User: The surface in question is mostly helical: greasy leucine, valine and alanine side chains, with polar and charged groups around them and a loop at either end. It belongs to the HTH-type transcriptional regulator LeuO from Pseudomonas, perhaps one domain of it. An 85-residue minibinder covers it.
Target sequence: MKRNDLRSIDLNLLVVFEALIQERNVTRAASRLSMGQPAVSGALRRLRALFNDPLFKRTGREMKPTPRAISVAQTLGPALDSVCNAIANAQD
Starting design: SSSAELVIKDLDKIAEILEKNPGNPDVARIILLLLQELQREAEEAKKAAGSSEKNSNMAKTFSDPAVQEAIQRIIDKAAEIIEKN

Co-folded model of the target and the binder:
């Protein structure tokens, strides 16, 4: 199961967050996820409310993650991998 | 079943992440959201179990009491961390 096949609103938020951490750019994250930029921006707004943190701040040429965003990102990849594996294993 | 055993191993990896971050409510919140979504997808598979082999397999695997106990244990721990922090 690929990240893009996770269609729930809550899981889409975490997948968008992961893409933003990796790309540091809304346009590139949107392109990577095959989403419109407004959808990515909307997901970021919801993530900010969820964590009560800006998560990213524009600094010159790119978005820089906050310390809280960096902390969340360190666990998100492995956690998402494990969930995707669980779904795939359950479907087999 | 072997599918249930594999899923429990995947859940154990999630539990390890939580155990490595015992005072971090953001990690707990992420894991809680992921497990809530996993439960929702399992419930949708139960409703659609007759429509595909994948849905039937998923419904059966997530009906296994050992799988549900593993999920609930992680959920309870995550909720505790969030409540304390």
């Amino acid at each position: 199961m690929k990240r893009n096949d996770l269609r729930s609103i809550d899981l889409n938020l975490l997948v968008v967050f992961e893409a933003l951490i990796q790309e540091r750019n809304v346009t590139r994250a949107a392109s990577r996820l095959s989403m419109g930029q407004p959808a990515v921006s909307g997901a970021l707004r919801r993530l900010r409310a969820l964590f009560n943190d800006p998560l990213f701040k524009r600094t010159g040429r790119e978005m820089k993650p906050t310390p809280r965003a960096i902390s969340v990102a360190q666990t998100l990849g492995p956690a998402l991998d494990s969930v995707c594996n669980a779904i795939a294993n359950a479907q087999d | 079943s072997s599918s249930a055993e594999l899923v429990i191993k995947d859940l154990d990896k999630i539990a390890e992440i939580l155990e490595k971050n015992p005072g971090n409510p953001d990690v707990a919140r992420i894991i809680l959201l992921l497990l809530q979504e996993l439960q929702r997808e399992a419930e949708e598979a139960k409703k659609a179990a007759g429509s595909s082999e994948k849905n039937s397999n998923m419904a059966k695997t997530f009906s296994d009491p050992a799988v549900q106990e593993a999920i609930q244990r992680i959920i309870d721990k995550a909720a505790e961390i969030i409540e304390k922090n």
How does the binder sit there, and how firm is the evidence?

Expert: Everything here about structure and binding is computed, not measured. In the model, the binder's first helix lies along target residues Thr75 to Asn89. Its second helix covers Leu14, Phe51, Val72 and Leu76 and reaches the loop at Arg7 and Ser8. Its third helix meets the target's end, around Ala90 to Asp92. The starting design is the first template, and a trial replaces it only if predicted binding improves.

User: The first trial combines Val7 to Ile, Asn21 to Leu and Leu38 to Val. Val7 is in helix 1, Asn21 in the loop after it, and Leu38 in helix 2. What happens?

Expert: The trio is predicted to destabilize the complex by a large margin, so the template stays. Before the change, binder Val7 nestles against target Ala86, Asn89 and Ala90, Leu38 covers Ile87, and Asn21 only grazes Thr75. Afterwards the model no longer places any of the three reliably on the target. All these swaps are between modest-sized side chains or at the edge, so the contacts don't explain so large a loss, nor which substitution causes it.

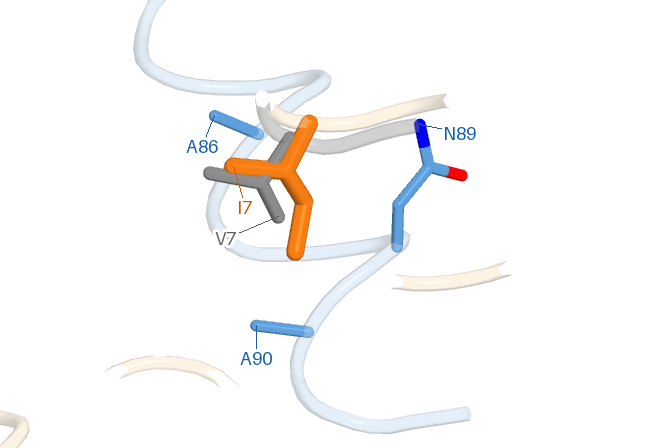
Binder Val7 to Ile beside target Ala86, Asn89 and Ala90, with the old side chain gray, the new one orange and the target's residues blue. These views use one predicted model apiece and draw its polar contacts as dashes; the description keeps to bonds found in a majority of the models.

User: Next come Asp10 to Glu in helix 1, with Leu33 to Ile and Gln36 to Arg in helix 2. How does this trial fare?

Expert: Computed binding goes up, and all three substitutions enter the template. Binder Asp10 hydrogen-bonds to target Asn89 and to the backbone of Ala86; Glu10 gives up both bonds but touches Ser82 as well as Asn85 and Ala86. Ile33 keeps Leu50 and adds target Ile9 and Leu14, while residue 36 has no steady contact either way. The wider greasy contact at 33 may help, though the trial doesn't separate the three.

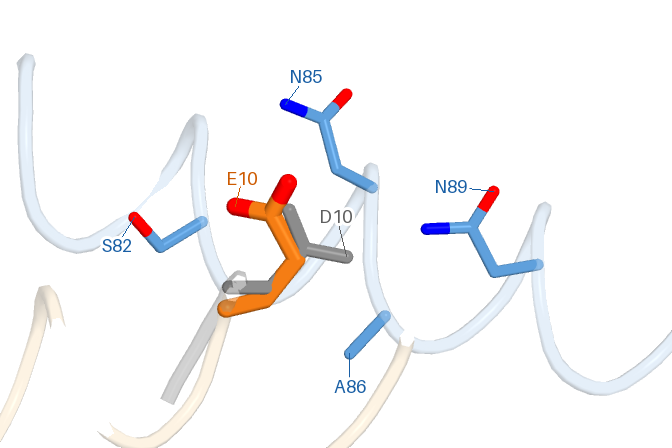
Binder Asp10 to Glu near target Ser82, Asn85, Ala86 and Asn89.

User: What about Ile30 to Glu and Glu37 to Pro, both in helix 2, with Asn57 to Asp in helix 3?

Expert: This version is far less likely to bind, by the model, and the template is kept. Binder Ile30 sits against target Phe51 and Val72; Glu30 touches Phe51 and Leu76 and forms a salt bridge with Arg68. Pro37 contacts Leu11 and Leu14, where Glu37 had Leu11 and an uneasy closeness to the like-charged target Asp10. Asp57 loses the hydrogen bonds Asn57 makes to the backbone of Gln91 and Asp92. One plausible cost is a charge placed in a greasy patch at 30, but the substitutions come together.

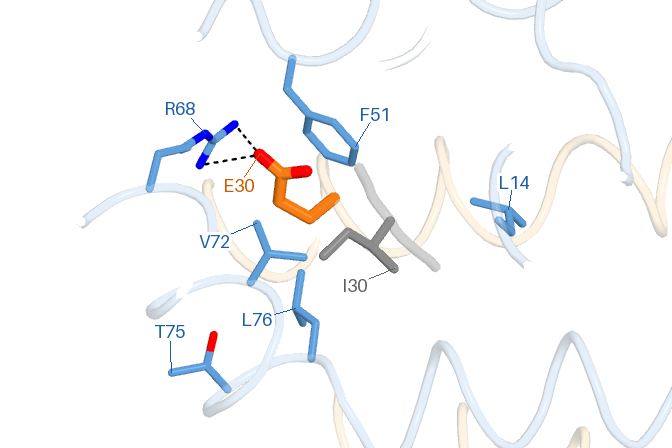
Binder Ile30 to Glu near target Leu14, Phe51, Arg68, Val72, Thr75 and Leu76.

User: Now Ser3 to His in helix 1, with Val27 to Tyr and Ile33 to Trp in helix 2. What does the prediction say?

Expert: Computed binding goes down sharply, and nothing is carried forward. His3 gains a hydrogen bond to target Asp92, and Tyr27 still meets Thr75 as Val27 does. Trp33 trades Ile9 for Asp10 and Leu13 while keeping Leu14 and Leu50. Elsewhere, binder Ile17 loses Thr75, Asp26 loses Phe51 and Glu37 loses Leu11. The two bulky aromatic rings may crowd helix 2, though neither is tested alone.

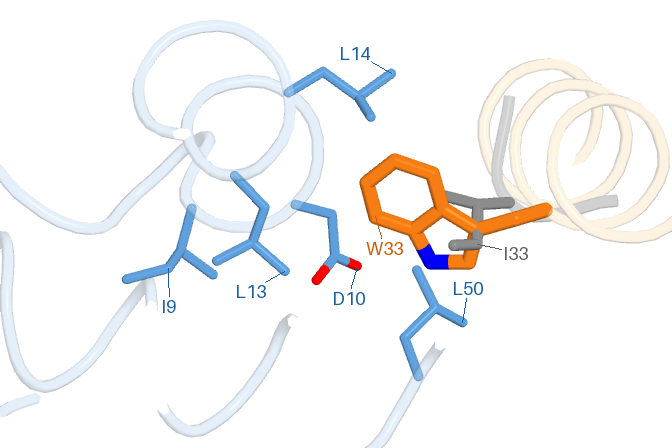
Binder Ile33 to Trp near target Ile9, Asp10, Leu13, Leu14 and Leu50.

User: Take a single substitution, then: Glu37 to Gly, in helix 2. What changes?

Expert: It is predicted to improve binding, and Gly37 joins the template. Glu37 lies against target Asp10 and Leu11, with its negative charge close to that of Asp10. Gly37 has almost no contact, just a light brush with Ser8 and Leu11. Since nothing else changes, the gain belongs to this position, probably because a repulsion between like charges is gone.

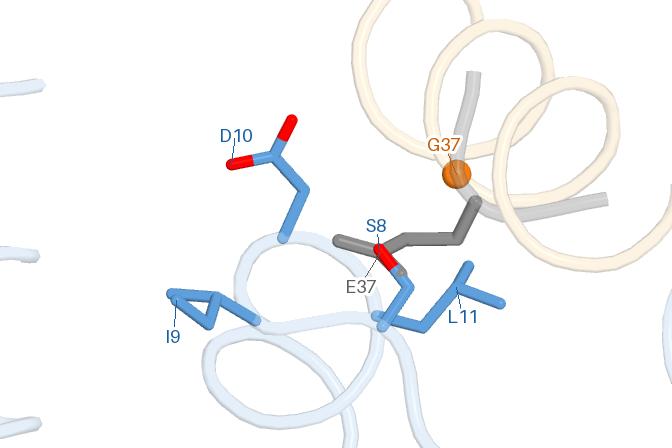
Binder Glu37 to Gly near target Ser8, Ile9, Asp10 and Leu11.

User: How about Asp26 to Arg, Arg36 to Lys and Glu41 to Leu, all along helix 2?

Expert: Predicted binding is about the same, so the template doesn't change. That is surprising on the contacts. Binder Asp26 has a salt bridge with target Arg68, and Arg26 puts a like charge there instead. Arg36 has a salt bridge with target Asp10 that Lys36 lacks. Glu41 pairs with Arg7 and hydrogen-bonds to the backbone of Arg7 and Ser8, whereas Leu41 only covers Leu6. The contacts don't explain why these losses cost so little.

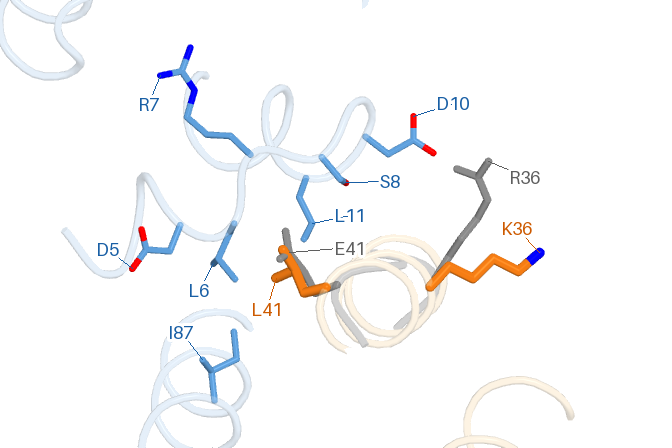
Binder Glu41 to Leu and Arg36 to Lys near target Asp5, Leu6, Arg7, Ser8, Asp10, Leu11 and Ile87.

User: And Lys13 to Gln in helix 1, with Arg29 to Met and Ile33 to Val in helix 2?

Expert: The model sees no real difference in binding, and the template stands. Residue 13 grazes target Ser82 in both forms. Met29 keeps Leu50 and adds Phe51, while Val33 holds the same Asp10, Leu14 and Leu50 as Ile33. The level result fits contacts that hardly move.

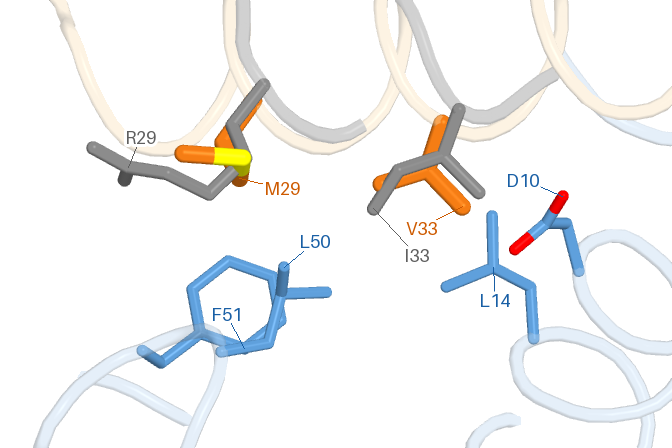
Binder Ile33 to Val and Arg29 to Met near target Asp10, Leu14, Leu50 and Phe51.

User: What follows from Leu6 to Lys and Ala15 to Ser in helix 1, plus Ile30 to Val in helix 2?

Expert: The set is predicted to stabilize the complex, and all three substitutions are carried forward. Lys6 rests on target Asn89 just as Leu6 does, and residue 15 touches nothing steadily. Val30 keeps Phe51, Val72 and Leu76 and adds Leu14; nearby, Val27 gains Val72 while Ile33 loses Leu50. A charged lysine may simply suit polar Asn89 better than leucine, but the gain can't be assigned to one substitution.

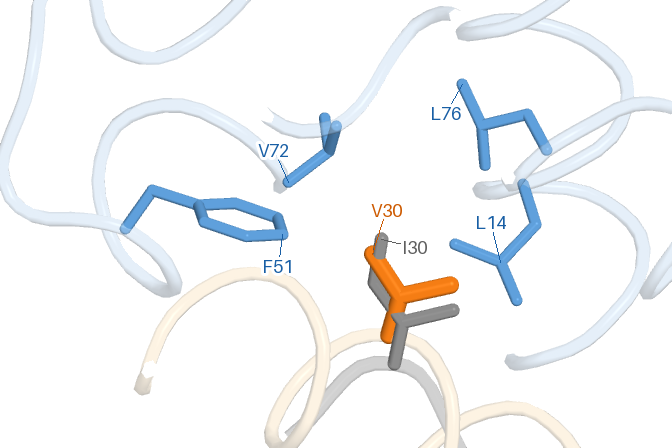
Binder Ile30 to Val near target Leu14, Phe51, Val72 and Leu76.

User: Try Lys6 to Tyr and Glu10 to Ala in helix 1, together with Glu41 to Trp in helix 2. Where does that lead?

Expert: It leads to a large predicted loss, and the template is retained. Tyr6 still meets target Asn89, and Ala10 still meets Asn85 and Ala86. The clearest change is at 41. There Glu41 touches Leu6, Arg7, Ser8, Leu11 and Ile87, with a salt bridge to Arg7 and hydrogen bonds to the backbone of Arg7 and Ser8; Trp41 keeps only Ile87. Losing the charge that pairs with Arg7 may contribute, though the three changes are not separated.

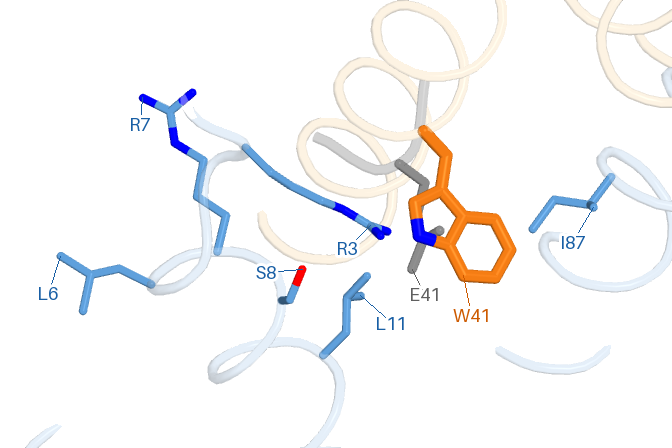
Binder Glu41 to Trp near target Arg3, Leu6, Arg7, Ser8, Leu11 and Ile87.

User: Consider three substitutions in helix 2: Val30 to Ile, Ile33 to Leu and Gly37 to Glu. What is the result?

Expert: By the model, this design is much less likely to bind, and none of it is kept. Ile30 holds target Phe51 and Val72 but drops Leu14 and Leu76. Leu33 swaps Asp10 for Ile9 and keeps Leu14, and Glu37 settles on Leu11. Binder Arg40 also loses its salt bridge with target Asp10. Glutamate at 37 again brings negative charge towards Asp10, which may be part of the cost, in keeping with the single Glu37 to Gly trial.

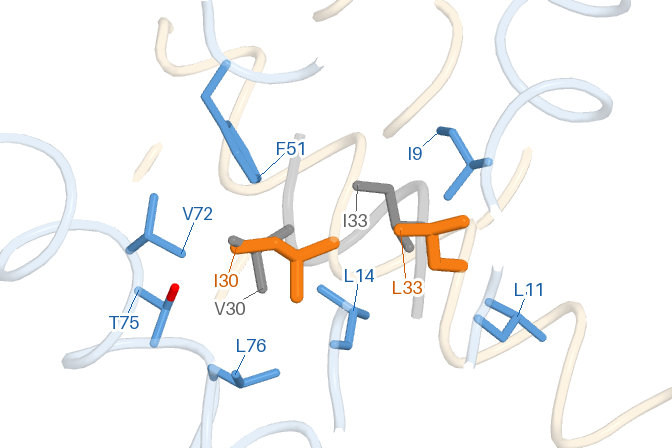
Binder Val30 to Ile and Ile33 to Leu near target Ile9, Leu11, Leu14, Phe51, Val72, Thr75 and Leu76.

User: Does Lys77 to Arg, alone in helix 4, make a difference?

Expert: Hardly any: computed binding stays about level, and the template keeps Lys77. Neither side chain has a steady target contact, and both carry a positive charge, so a flat result is unsurprising. Val30 loses its touch on target Leu76, with no visible consequence.

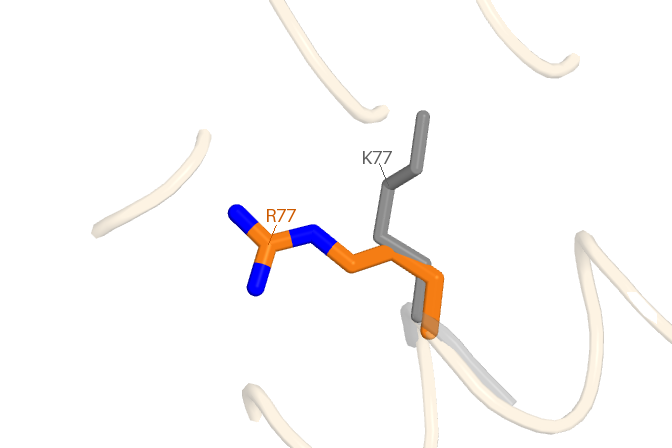
Binder Lys77 to Arg, with no target residue close enough to be drawn.

User: What if Glu41 to Ala is made by itself in helix 2?

Expert: This one is predicted to impair binding, and the template keeps Glu41. Ala41 touches only target Ile9, giving up the salt bridge with Arg7, the hydrogen bonds to the backbone of Arg7 and Ser8, and the contacts with Leu6, Leu11 and Ile87. With no other substitution present, the loss traces to 41, most likely because alanine has no charge to offer Arg7.

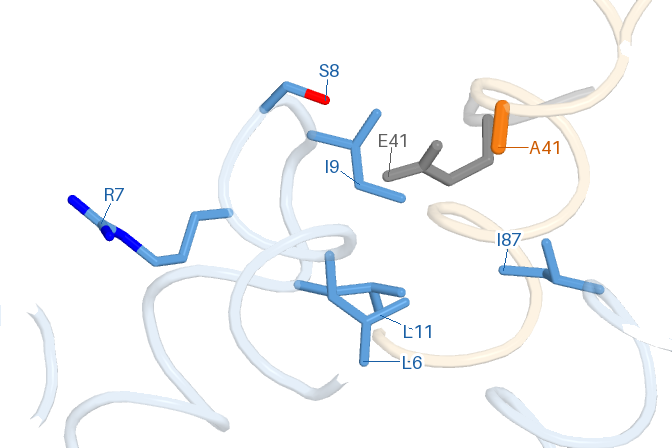
Binder Glu41 to Ala near target Leu6, Arg7, Ser8, Ile9, Leu11 and Ile87.

User: Next, Ile14 to Leu in helix 1, with Asp26 to Val and Leu38 to Tyr in helix 2?

Expert: Together they are predicted to destabilize the complex strongly, so the template remains. Leu14 actually adds target Ala79 and Val83 to Ser82, and Tyr38 still covers Ile87. Val26 keeps Phe51 and Arg68 and gains Val72, but loses the salt bridge with Arg68. That loss can't be blamed with confidence, since Asp26 to Arg removes the same bridge in a trial that comes out level. The contacts leave the size of the drop unexplained.

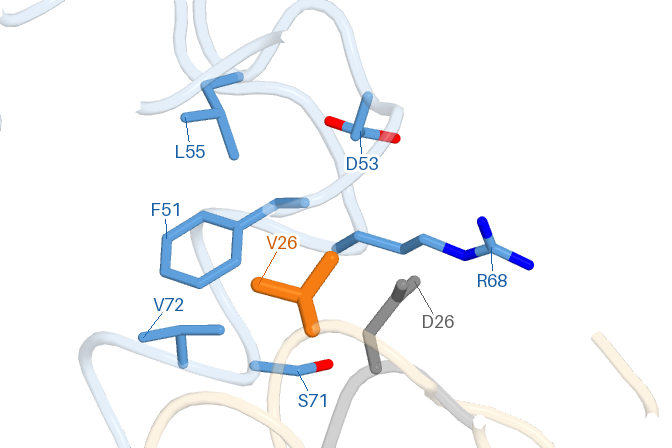
Binder Asp26 to Val near target Phe51, Asp53, Leu55, Arg68, Ser71 and Val72.

User: And Val7 to Asn in helix 1, alongside Val27 to Leu and Ala45 to Glu in helix 2?

Expert: Computed binding falls a long way, and the template is unchanged. Val7 normally lies against target Ala86, Asn89 and Ala90, Val27 against Val72 and Thr75, and Ala45 just reaches Arg7. With the substitutions, the model can't settle any of the three on the target. Polar asparagine may suit the alanines poorly, but greasy isoleucine at 7 also appears in a failing set, so polarity can't be the whole story.

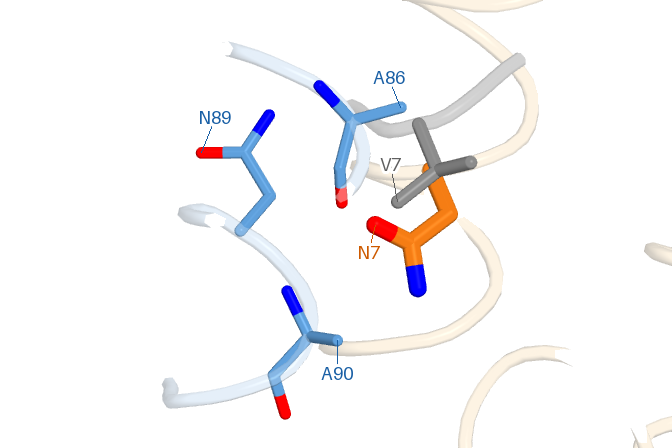
Binder Val7 to Asn near target Ala86, Asn89 and Ala90.

User: What do Ser3 to Ala in helix 1, Val27 to Ala in helix 2 and Thr61 to Val in helix 3 do?

Expert: They make the design less likely to bind, by the model, and the template holds. Ser3 and Thr61 hydrogen-bond to the backbone of target Asn89 and Ala90 respectively; Ala3 and Val61 lose those bonds. Ala27 keeps Thr75 but no longer reaches Val72. The loss of polar partners at 3 and 61 may matter, as may the smaller side chain at 27.

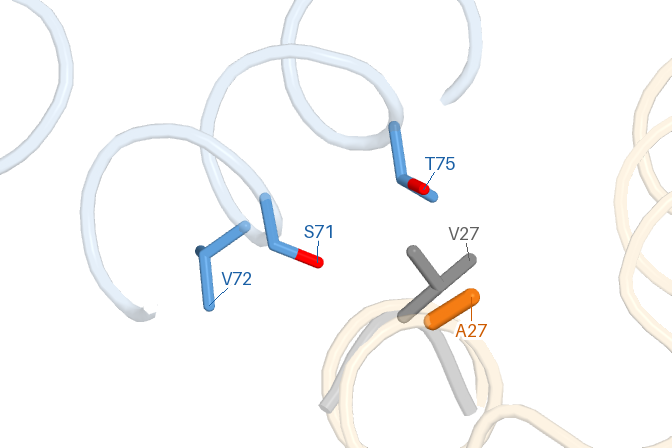
Binder Val27 to Ala near target Ser71, Val72 and Thr75.

User: Finally, Glu41 to Met in helix 2, with Lys54 to Arg and Asn55 to His in helix 3?

Expert: The combination is predicted to impair binding, and it is not adopted. Met41 retains only target Ile87, without the salt bridge to Arg7 or the hydrogen bonds to the backbone of Arg7 and Ser8. Arg54 rests on Gln91 as Lys54 does, and His55 loses a faint touch on Arg7. An uncharged side chain at 41 is the likeliest weakness, in line with the alanine trial.

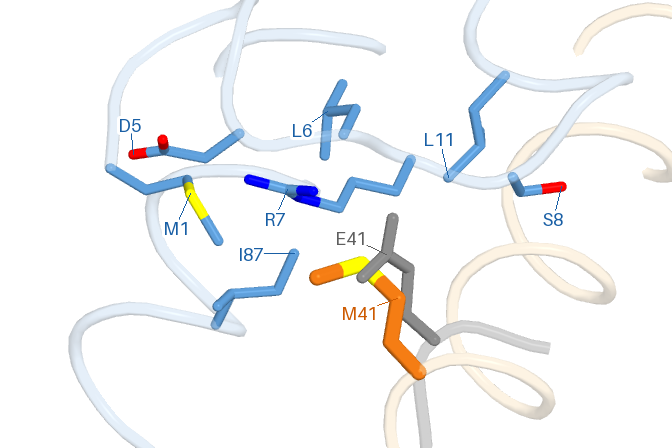
Binder Glu41 to Met near target Met1, Asp5, Leu6, Arg7, Ser8, Leu11 and Ile87.

User: Which design is the overall best, then?

Expert: It is the template carrying Leu6 to Lys, Asp10 to Glu, Ala15 to Ser, Ile30 to Val, Leu33 to Ile, Gln36 to Arg and Glu37 to Gly. The model predicts much better binding than for the starting design.
Final design: SSSAEKVIKELDKISEILEKNPGNPDVARVILILLRGLQREAEEAKKAAGSSEKNSNMAKTFSDPAVQEAIQRIIDKAAEIIEKN

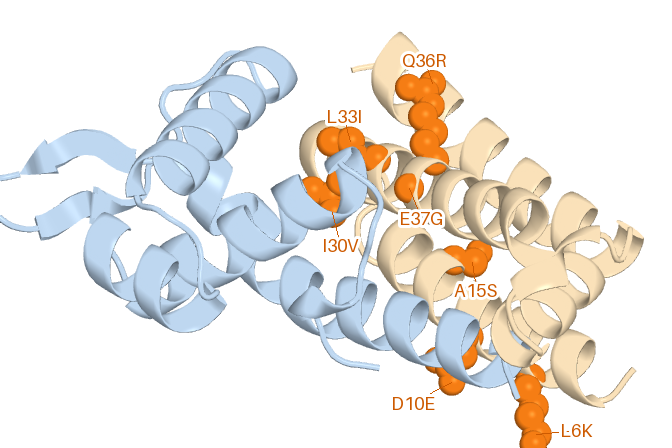
The whole final complex, with the target pale blue, the binder pale orange and the side chains that differ from the start shown as orange spheres.

User: So what does this target want from a binder?

Expert: The predictions favor a greasy core edged by well-placed polar groups. In helix 2, Val27, Val30, Ile33 and Leu34 cover target Leu14, Val72, Thr75 and their neighbors. Medium-sized greasy side chains are favored there; valine at 33 sits in a level trial, while the sets with tyrosine at 27, glutamate at 30 or tryptophan at 33 all do badly. In helix 1, Val7 is best left alone, since both sets that alter it fail.

Position 41 favors glutamate, which can pair with target Arg7. Alanine alone costs predicted binding, and sets with tryptophan or methionine also lose, although one with leucine comes out level. Position 37 favors a small, uncharged residue: the predictions advise against negative charge near target Asp10. Around the target's end, Ser3, Asn57 and Thr61 offer hydrogen bonds to its backbone that seem worth keeping, though they are altered only alongside other residues. Asp26 pairs with Arg68, but its importance remains open.